Side-chain edits in a minibinder directed at a mycobacterial-order GIY-YIG nuclease family protein

A binder at this site on a GIY-YIG nuclease family protein from Mycobacteriales had to cover nonpolar patches on strands and loops while accommodating the charged side chains and exposed backbone among them. All structures and outcomes described here were computed from a structural model, and although plausible, they remain untested by experiment.

Target sequence: MSHTIIKPTRDEDFYVVYSSVVDAPIRCGSRAELESTYEHAAADRFARADETGTSSKLGWFGWDEQSITVREGFRPDAYPANAWAAVVARTDLRKLCESVDSSGYWNPPEGIVTWEFFDEEDDRG

Starting 64-residue minibinder: SEAIIKKAKKLYEESDNPFLKAILNGVLARFKEAIEKGDPKAFKRAERKFYLVKKEYELMKAEQ

A model of the two together, with the target as the first chain:
Amino acid sequence: MSHTIIKPTRDEDFYVVYSSVVDAPIRCGSRAELESTYEHAAADRFARADETGTSSKLGWFGWDEQSITVREGFRPDAYPANAWAAVVARTDLRKLCESVDSSGYWNPPEGIVTWEFFDEEDDRG
Amino acid sequence: SEAIIKKAKKLYEESDNPFLKAILNGVLARFKEAIEKGDPKAFKRAERKFYLVKKEYELMKAEQ
Repeated sequence: MSHTIIKPTRDEDFYVVYSSVVDAPIRCGSRAELESTYEHAAADRFARADETGTSSKLGWFGWDEQSITVREGFRPDAYPANAWAAVVARTDLRKLCESVDSSGYWNPPEGIVTWEFFDEEDDRG
Repeated sequence: SEAIIKKAKKLYEESDNPFLKAILNGVLARFKEAIEKGDPKAFKRAERKFYLVKKEYELMKAEQ
């Protein structure tokens, strides 16, 4: 499964569907909202996300994972030269996801995005 | 090539998922930067990202 349900904060009814195909969120909302709009919103996946922070049976993106990589979606003038990824704190994922609007850009508050510059030797597989 | 950029713009117009639109806008910015700098490696990376986004769009469309 290339989609993972991440629960950003333990005490909120809010989830993010993260795609490893595009390395970015592709859906978000309350459990009820996702159950109505997302075909892979099975009860056991939400139960795992509630318990461990992630729907992943291998624990990827669990409570110990404090930062999430987001590769695309920001305004063109927001990208530093040679930046390959944005990193957002797990607890700020809601702010990122709620910053997307009809304009089609993520416009998060300042200070929640950290830019990373990956080496050419980074594994692409 | 401008053909793939036109495909990316068309996919943007066809999508009603704001997250996918945000990702596509990012891909389009990468194409623009690669062309402006004359960087064919950067262009090919943007092209790969476009096809990944298109794959995600098709997966999401098939599941509705």

The starting design engaged the target mainly through its second and third helices. Helix 2 ran from the target strand around Ile26 to the loops bearing Glu72 and Gly104, while helix 3 passed over target Val21 and Val22 toward His40.

The first candidate, Arg45→Tyr/Phe50→Tyr in helix 3, was a better predicted binder than the start. Binder Arg45 had only grazed target Arg124, whereas the tyrosine rested against it, possibly replacing charge repulsion with aromatic packing. Position 50 made no lasting target contact in either form. The edits were not tested separately, and both were carried forward.

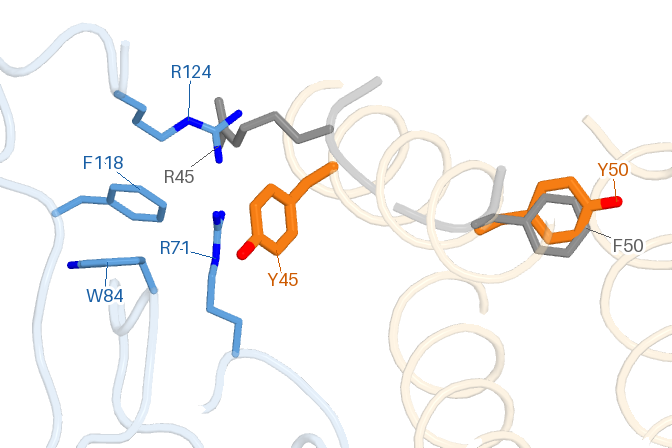
Arg45→Tyr/Phe50→Tyr, with old side chains in gray, new ones in orange, and target Arg71, Trp84, Phe118 and Arg124 in blue. Dashes in these pictures mark polar contacts in a single prediction; some don't hold up in repeat predictions, and the text doesn't count them.

Phe19→Leu, in helix 2, was strongly disfavored by the calculation relative to the best design so far. The phenylalanine had nestled among target Pro25, Ile26, Arg27, Cys28, Cys97, Val100 and Trp106, and the leucine variant could not be placed reliably. Leucine is also nonpolar, so this pocket probably called for the size or flatness of a ring.

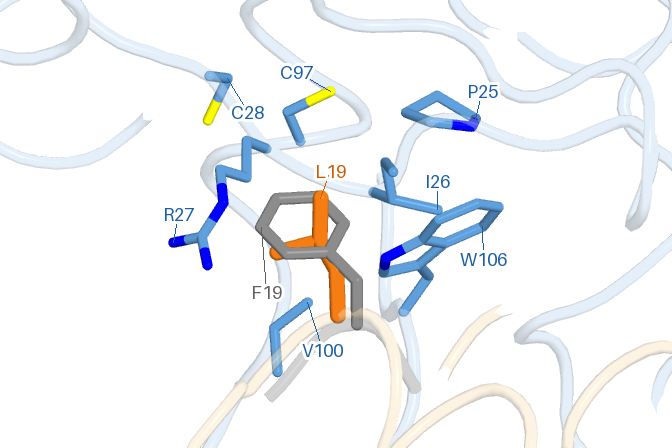
Phe19→Leu with target Pro25 through Cys28, Cys97, Val100 and Trp106.

With Tyr45→Trp/Glu56→Lys in helix 3, predicted binding was greatly reduced, and no dependable complex emerged. Binder Glu56 had hydrogen-bonded to target His3 and Ser19, and lysine cannot accept hydrogen bonds as a carboxylate does. The larger ring at position 45, where tyrosine had met target Arg124, may also have contributed.

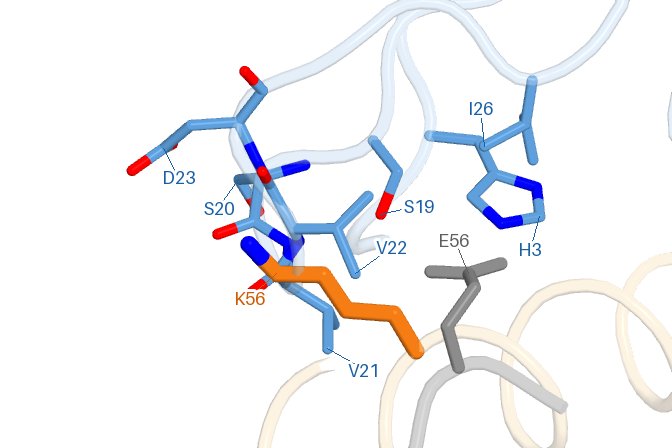
Glu56→Lys, laid onto the earlier design's pose, with target His3, Ser19, Val22 and Ile26.

Ala22→Tyr, in helix 2, was computed to be highly unfavorable. The alanine had sat against target Gly104 and Tyr105, close enough for a backbone-to-backbone hydrogen bond with Gly104. The variant's placement was uncertain, but a phenol ring was probably too bulky for so close an approach.

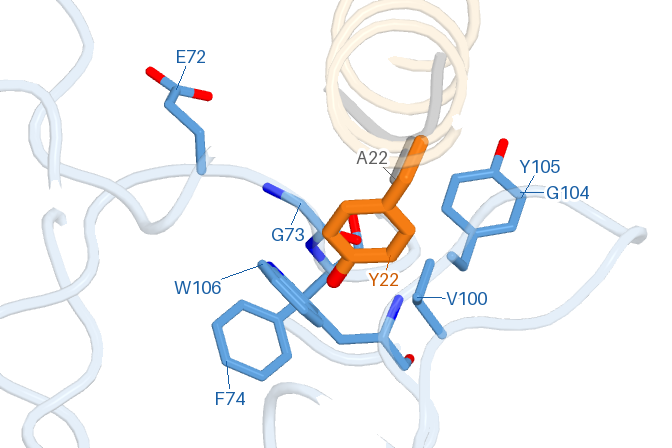
Ala22→Tyr, laid onto the earlier design's pose, with target Gly73, Gly104, Tyr105 and Trp106.

Phe19→Glu/Leu52→Asp gave a much poorer predicted binder with no well-defined binding mode. Binder Phe19 had filled the largely nonpolar pocket around target Ile26 and Val100, where burying a carboxylate would likely be costly. Leu52, in helix 3, had only brushed target Val21 and Val22, although its share of the loss could not be separated.

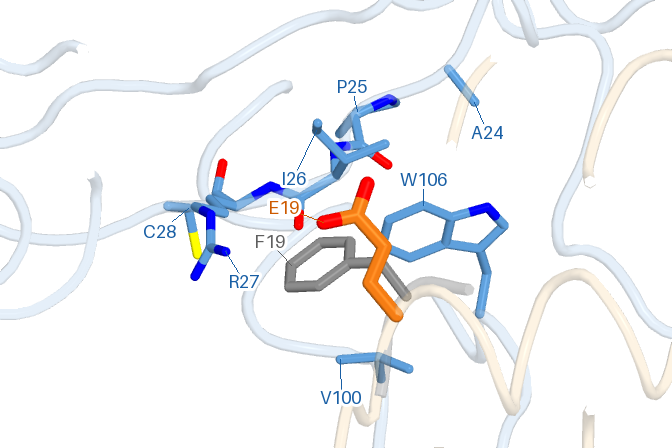
Phe19→Glu, laid onto the earlier design's pose, with target Ala24 through Cys28, Val100 and Trp106.

The calculation strongly disfavored Pro18→Ile/Asn25→Tyr, both in helix 2, and produced no trustworthy arrangement of the pair of proteins. Binder Asn25 had hydrogen-bonded to the backbone of target Ser103 and Gly104 while leaning on Tyr105; binder Pro18 had scarcely reached target Val100. Loss of a compact amide suited to that loop was a plausible cause, though neither edit was isolated.

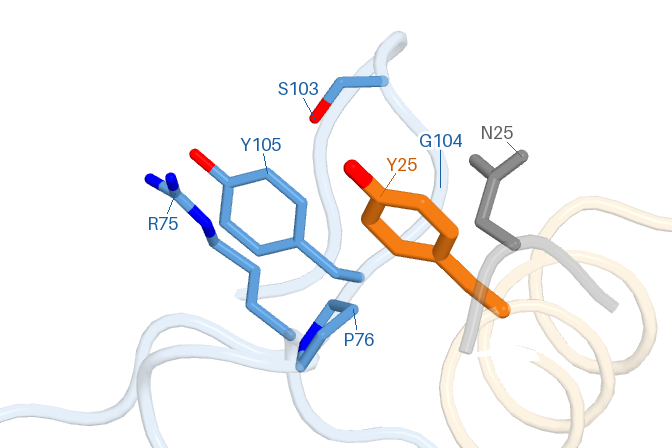
Asn25→Tyr with target Arg75, Pro76, Ser103, Gly104 and Tyr105.

Pro18→Lys improved predicted binding. Where the proline had made only marginal contact with target Val100, the lysine lay along Val100 and Asp101 and formed a salt bridge with the latter. Its hydrocarbon stem and charged tip appeared to match these adjacent nonpolar and acidic residues. The edit joined the two tyrosines in the best design so far.

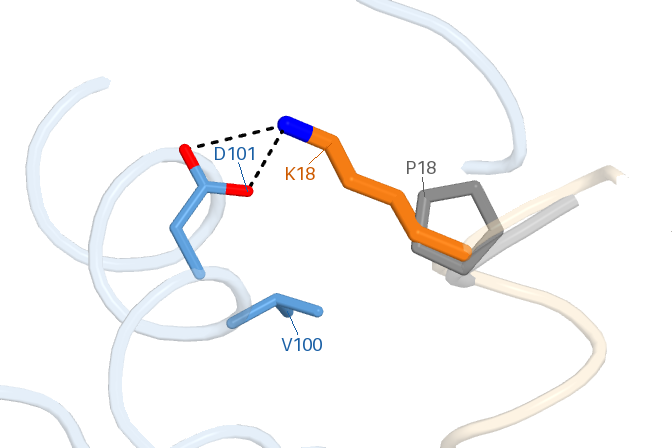
Pro18→Lys with target Val100 and Asp101.

Arg30→His, later in helix 2, was computed to be unfavorable. The arginine had formed a salt bridge with target Glu72, whereas histidine only skimmed Glu72 and Tyr79. Being shorter and mostly uncharged, histidine probably could not replace the ion pair.

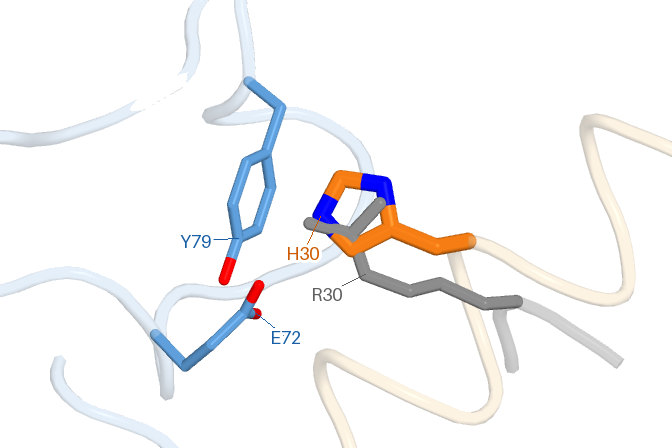
Arg30→His with target Glu72 and Tyr79.

Predicted binding was sharply reduced by Asn17→Gln/Lys18→Arg, and the binder's position became uncertain. Asn17, in the loop before helix 2, had hydrogen-bonded to the backbone of target Ile26, and binder Lys18 had paired with target Asp101. Both edits preserved chemical character while lengthening the side chain, suggesting that geometry mattered at one or both positions.

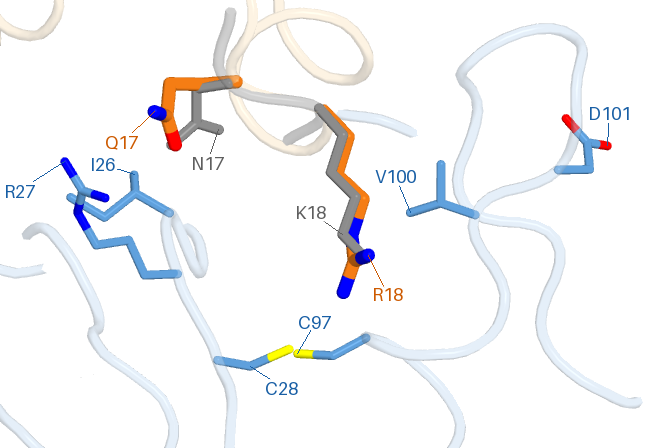
Asn17→Gln/Lys18→Arg with target Ile26, Arg27, Val100 and Asp101.

Phe19→Leu/Asn25→Arg was a far poorer predicted binder, for which no reliable complex was obtained. It removed both the ring in the pocket beside target Ile26 and the amide bonded to the backbone of target Gly104. Because Phe19→Leu had been strongly disfavored alone, this candidate said little about arginine at position 25.

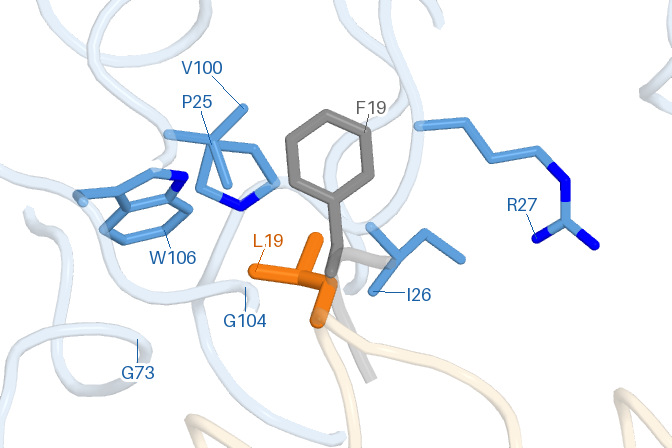
Phe19→Leu with target Pro25, Ile26, Arg27, Val100 and Trp106.

Lys41→Leu/Glu63→Thr, at opposite ends of helix 3, was disfavored by the calculation. In the best design so far, Glu63 had hydrogen-bonded to target His3, formed a salt bridge with Arg27 and touched Tyr38 and His40. Threonine simply rested against target Glu39 and His40. The lost polar contacts offered the likelier explanation, since neither residue at position 41 consistently met the target, but an indirect effect there remained possible.

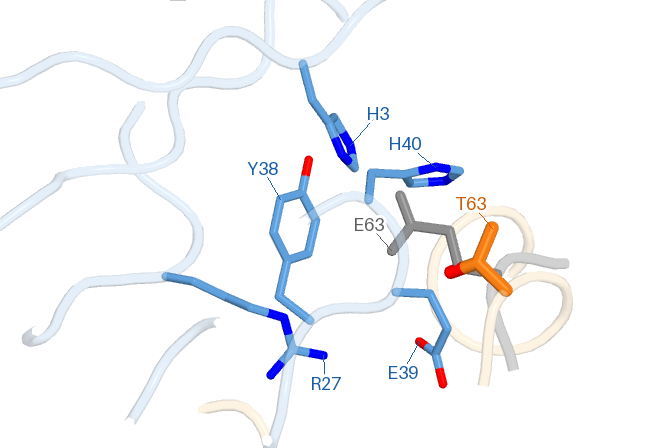
Glu63→Thr with target His3, Arg27, Tyr38, Glu39 and His40.

Ile23→Val/Val53→Ala, in helices 2 and 3, was computed to be highly favorable. Local contacts did not explain the gain: position 23 still lay against target Val22 and Glu72, and position 53 still only grazed Val22. Elsewhere, binder Tyr12 gained packing and a hydrogen bond to the backbone at target Ser103, and binder Lys18 bonded to the backbone of target Val100. Binder Phe19 and Ala22 lost contact with target Trp106 and Tyr105, respectively. The smaller side chains may have let the helices settle differently. Neither edit could be credited alone, and both were carried forward.

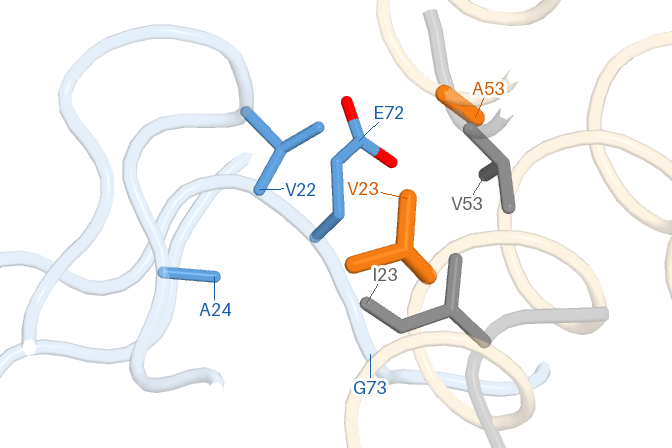
Ile23→Val/Val53→Ala with target Val22, Ala24, Glu72 and Gly73.

Tyr45→Glu greatly reduced predicted binding. In the best design so far, the tyrosine lay against target Phe118, whereas glutamate found no steady partner. Binder Tyr12 also lost its packing against target Ser103, and binder Lys18 its bond to the target Val100 backbone. The aromatic contact may therefore have helped to seat the whole binder.

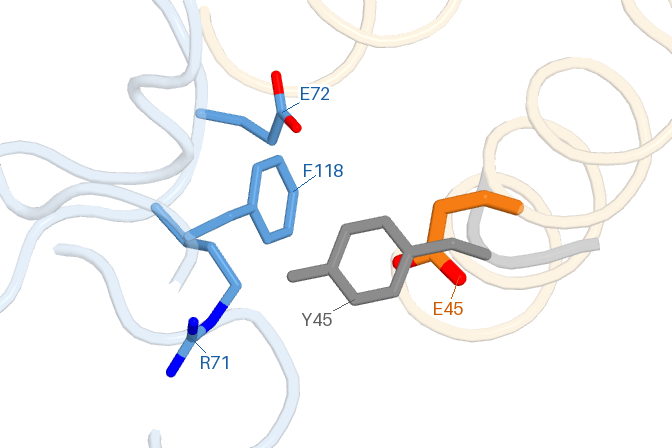
Tyr45→Glu with target Arg71, Glu72 and Phe118.

Lys21→Leu/Lys41→Arg was heavily disfavored by the calculation, leaving the binding mode unresolved. Lys21, in helix 2, had lain against target Ser103, a polar loop residue that may have suited leucine poorly. Binder Lys41 had made no persistent target contact. These contacts did not readily account for so large a loss.

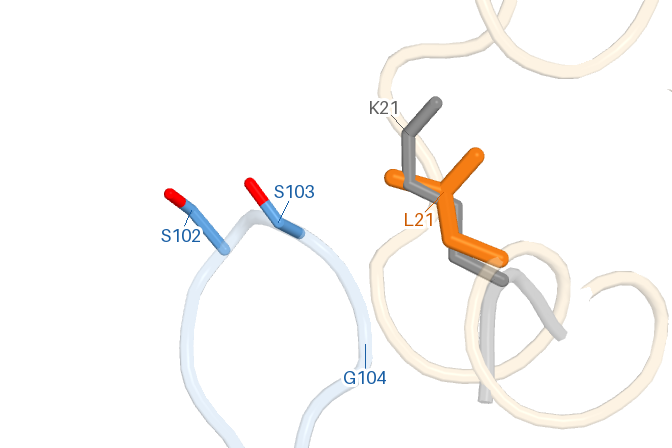
Lys21→Leu, laid onto the earlier design's pose, with target Ser102, Ser103 and Gly104.

Ala22→Leu made a much poorer predicted binder. Alanine had fitted against target Gly73 and Gly104; leucine instead met Gly104 and Tyr105, with a backbone hydrogen bond to the latter, and the binder shifted. Despite some new contacts, binder Tyr12 and Asn17 lost their bonds to the backbone of target Ser103 and Ile26. As with tyrosine here, extra bulk seemed incompatible with the original fit.

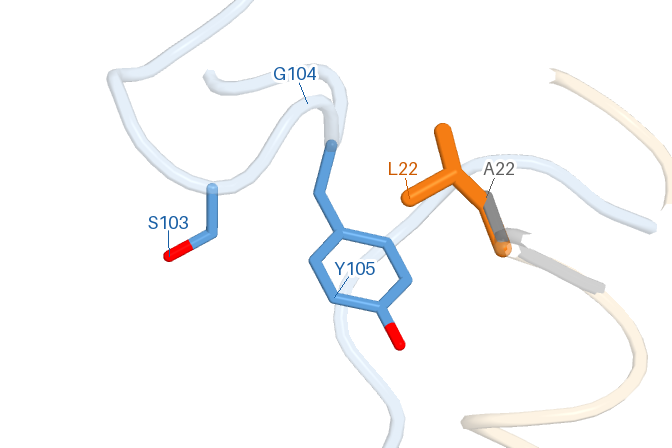
Ala22→Leu, with the old binder laid onto the new pose, beside target Ser103, Gly104 and Tyr105.

Glu33→Gln/Tyr45→Glu was computed to be very unfavorable. Glu33, in helix 2, had lightly touched target Ala81 and Asn82, and glutamine kept no steady contact. Position 45 again lost target Phe118, while binder Lys18 lost its bond to target Val100 and its packing against Asp101. Tyr45→Glu alone had caused a large predicted loss, so the effect of Glu33→Gln remained unclear.

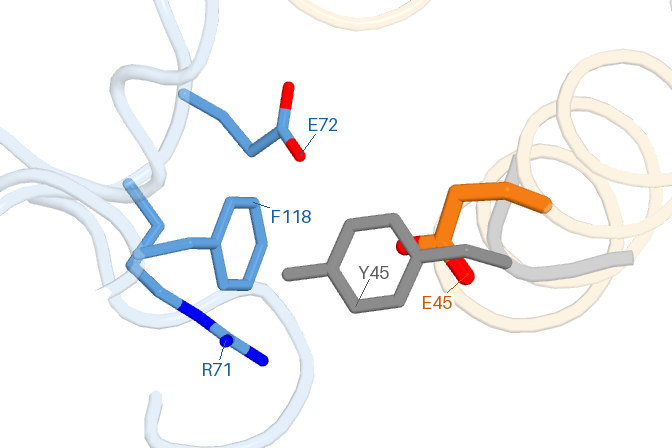
Tyr45→Glu in the doubly edited candidate, with target Arg71, Glu72 and Phe118.

The best design overall carried Pro18→Lys/Ile23→Val/Arg45→Tyr/Phe50→Tyr/Val53→Ala. It was a far better predicted binder than the start, with a confidently modelled interface.

Final sequence: SEAIIKKAKKLYEESDNKFLKAVLNGVLARFKEAIEKGDPKAFKYAERKYYLAKKEYELMKAEQ

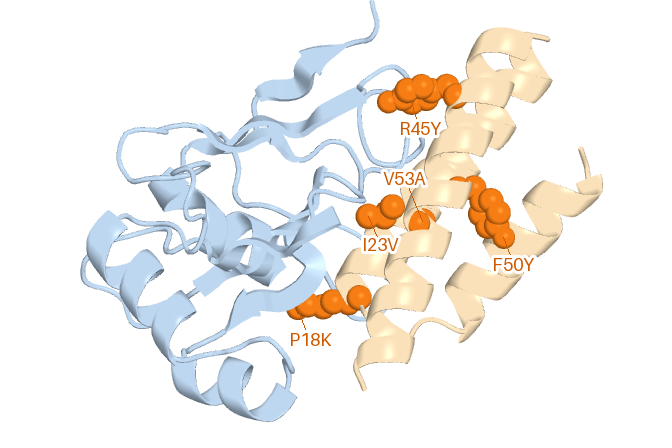
The whole final complex, with the target in pale blue, the binder in pale orange and side chains that differ from the start as orange spheres.

Overall, the predictions favored a binder with aromatic side chains at position 19, in the pocket around target Ile26 and Val100, and at position 45, against target Phe118. They favored lysine at 18 beside target Asp101, arginine at 30 opposite target Glu72, a small alanine at 22 against the target's glycines, and valine at 23 together with alanine at 53. Binder Asn17 and Asn25 bonded to the target backbone, and Glu56 and Glu63 to target histidines; keeping them was favored, though only on the evidence of paired edits. The changes to avoid, by these predictions, were added bulk at 22, leucine or an acid at 19, an acid at 45, and loss of the salt bridge at 30.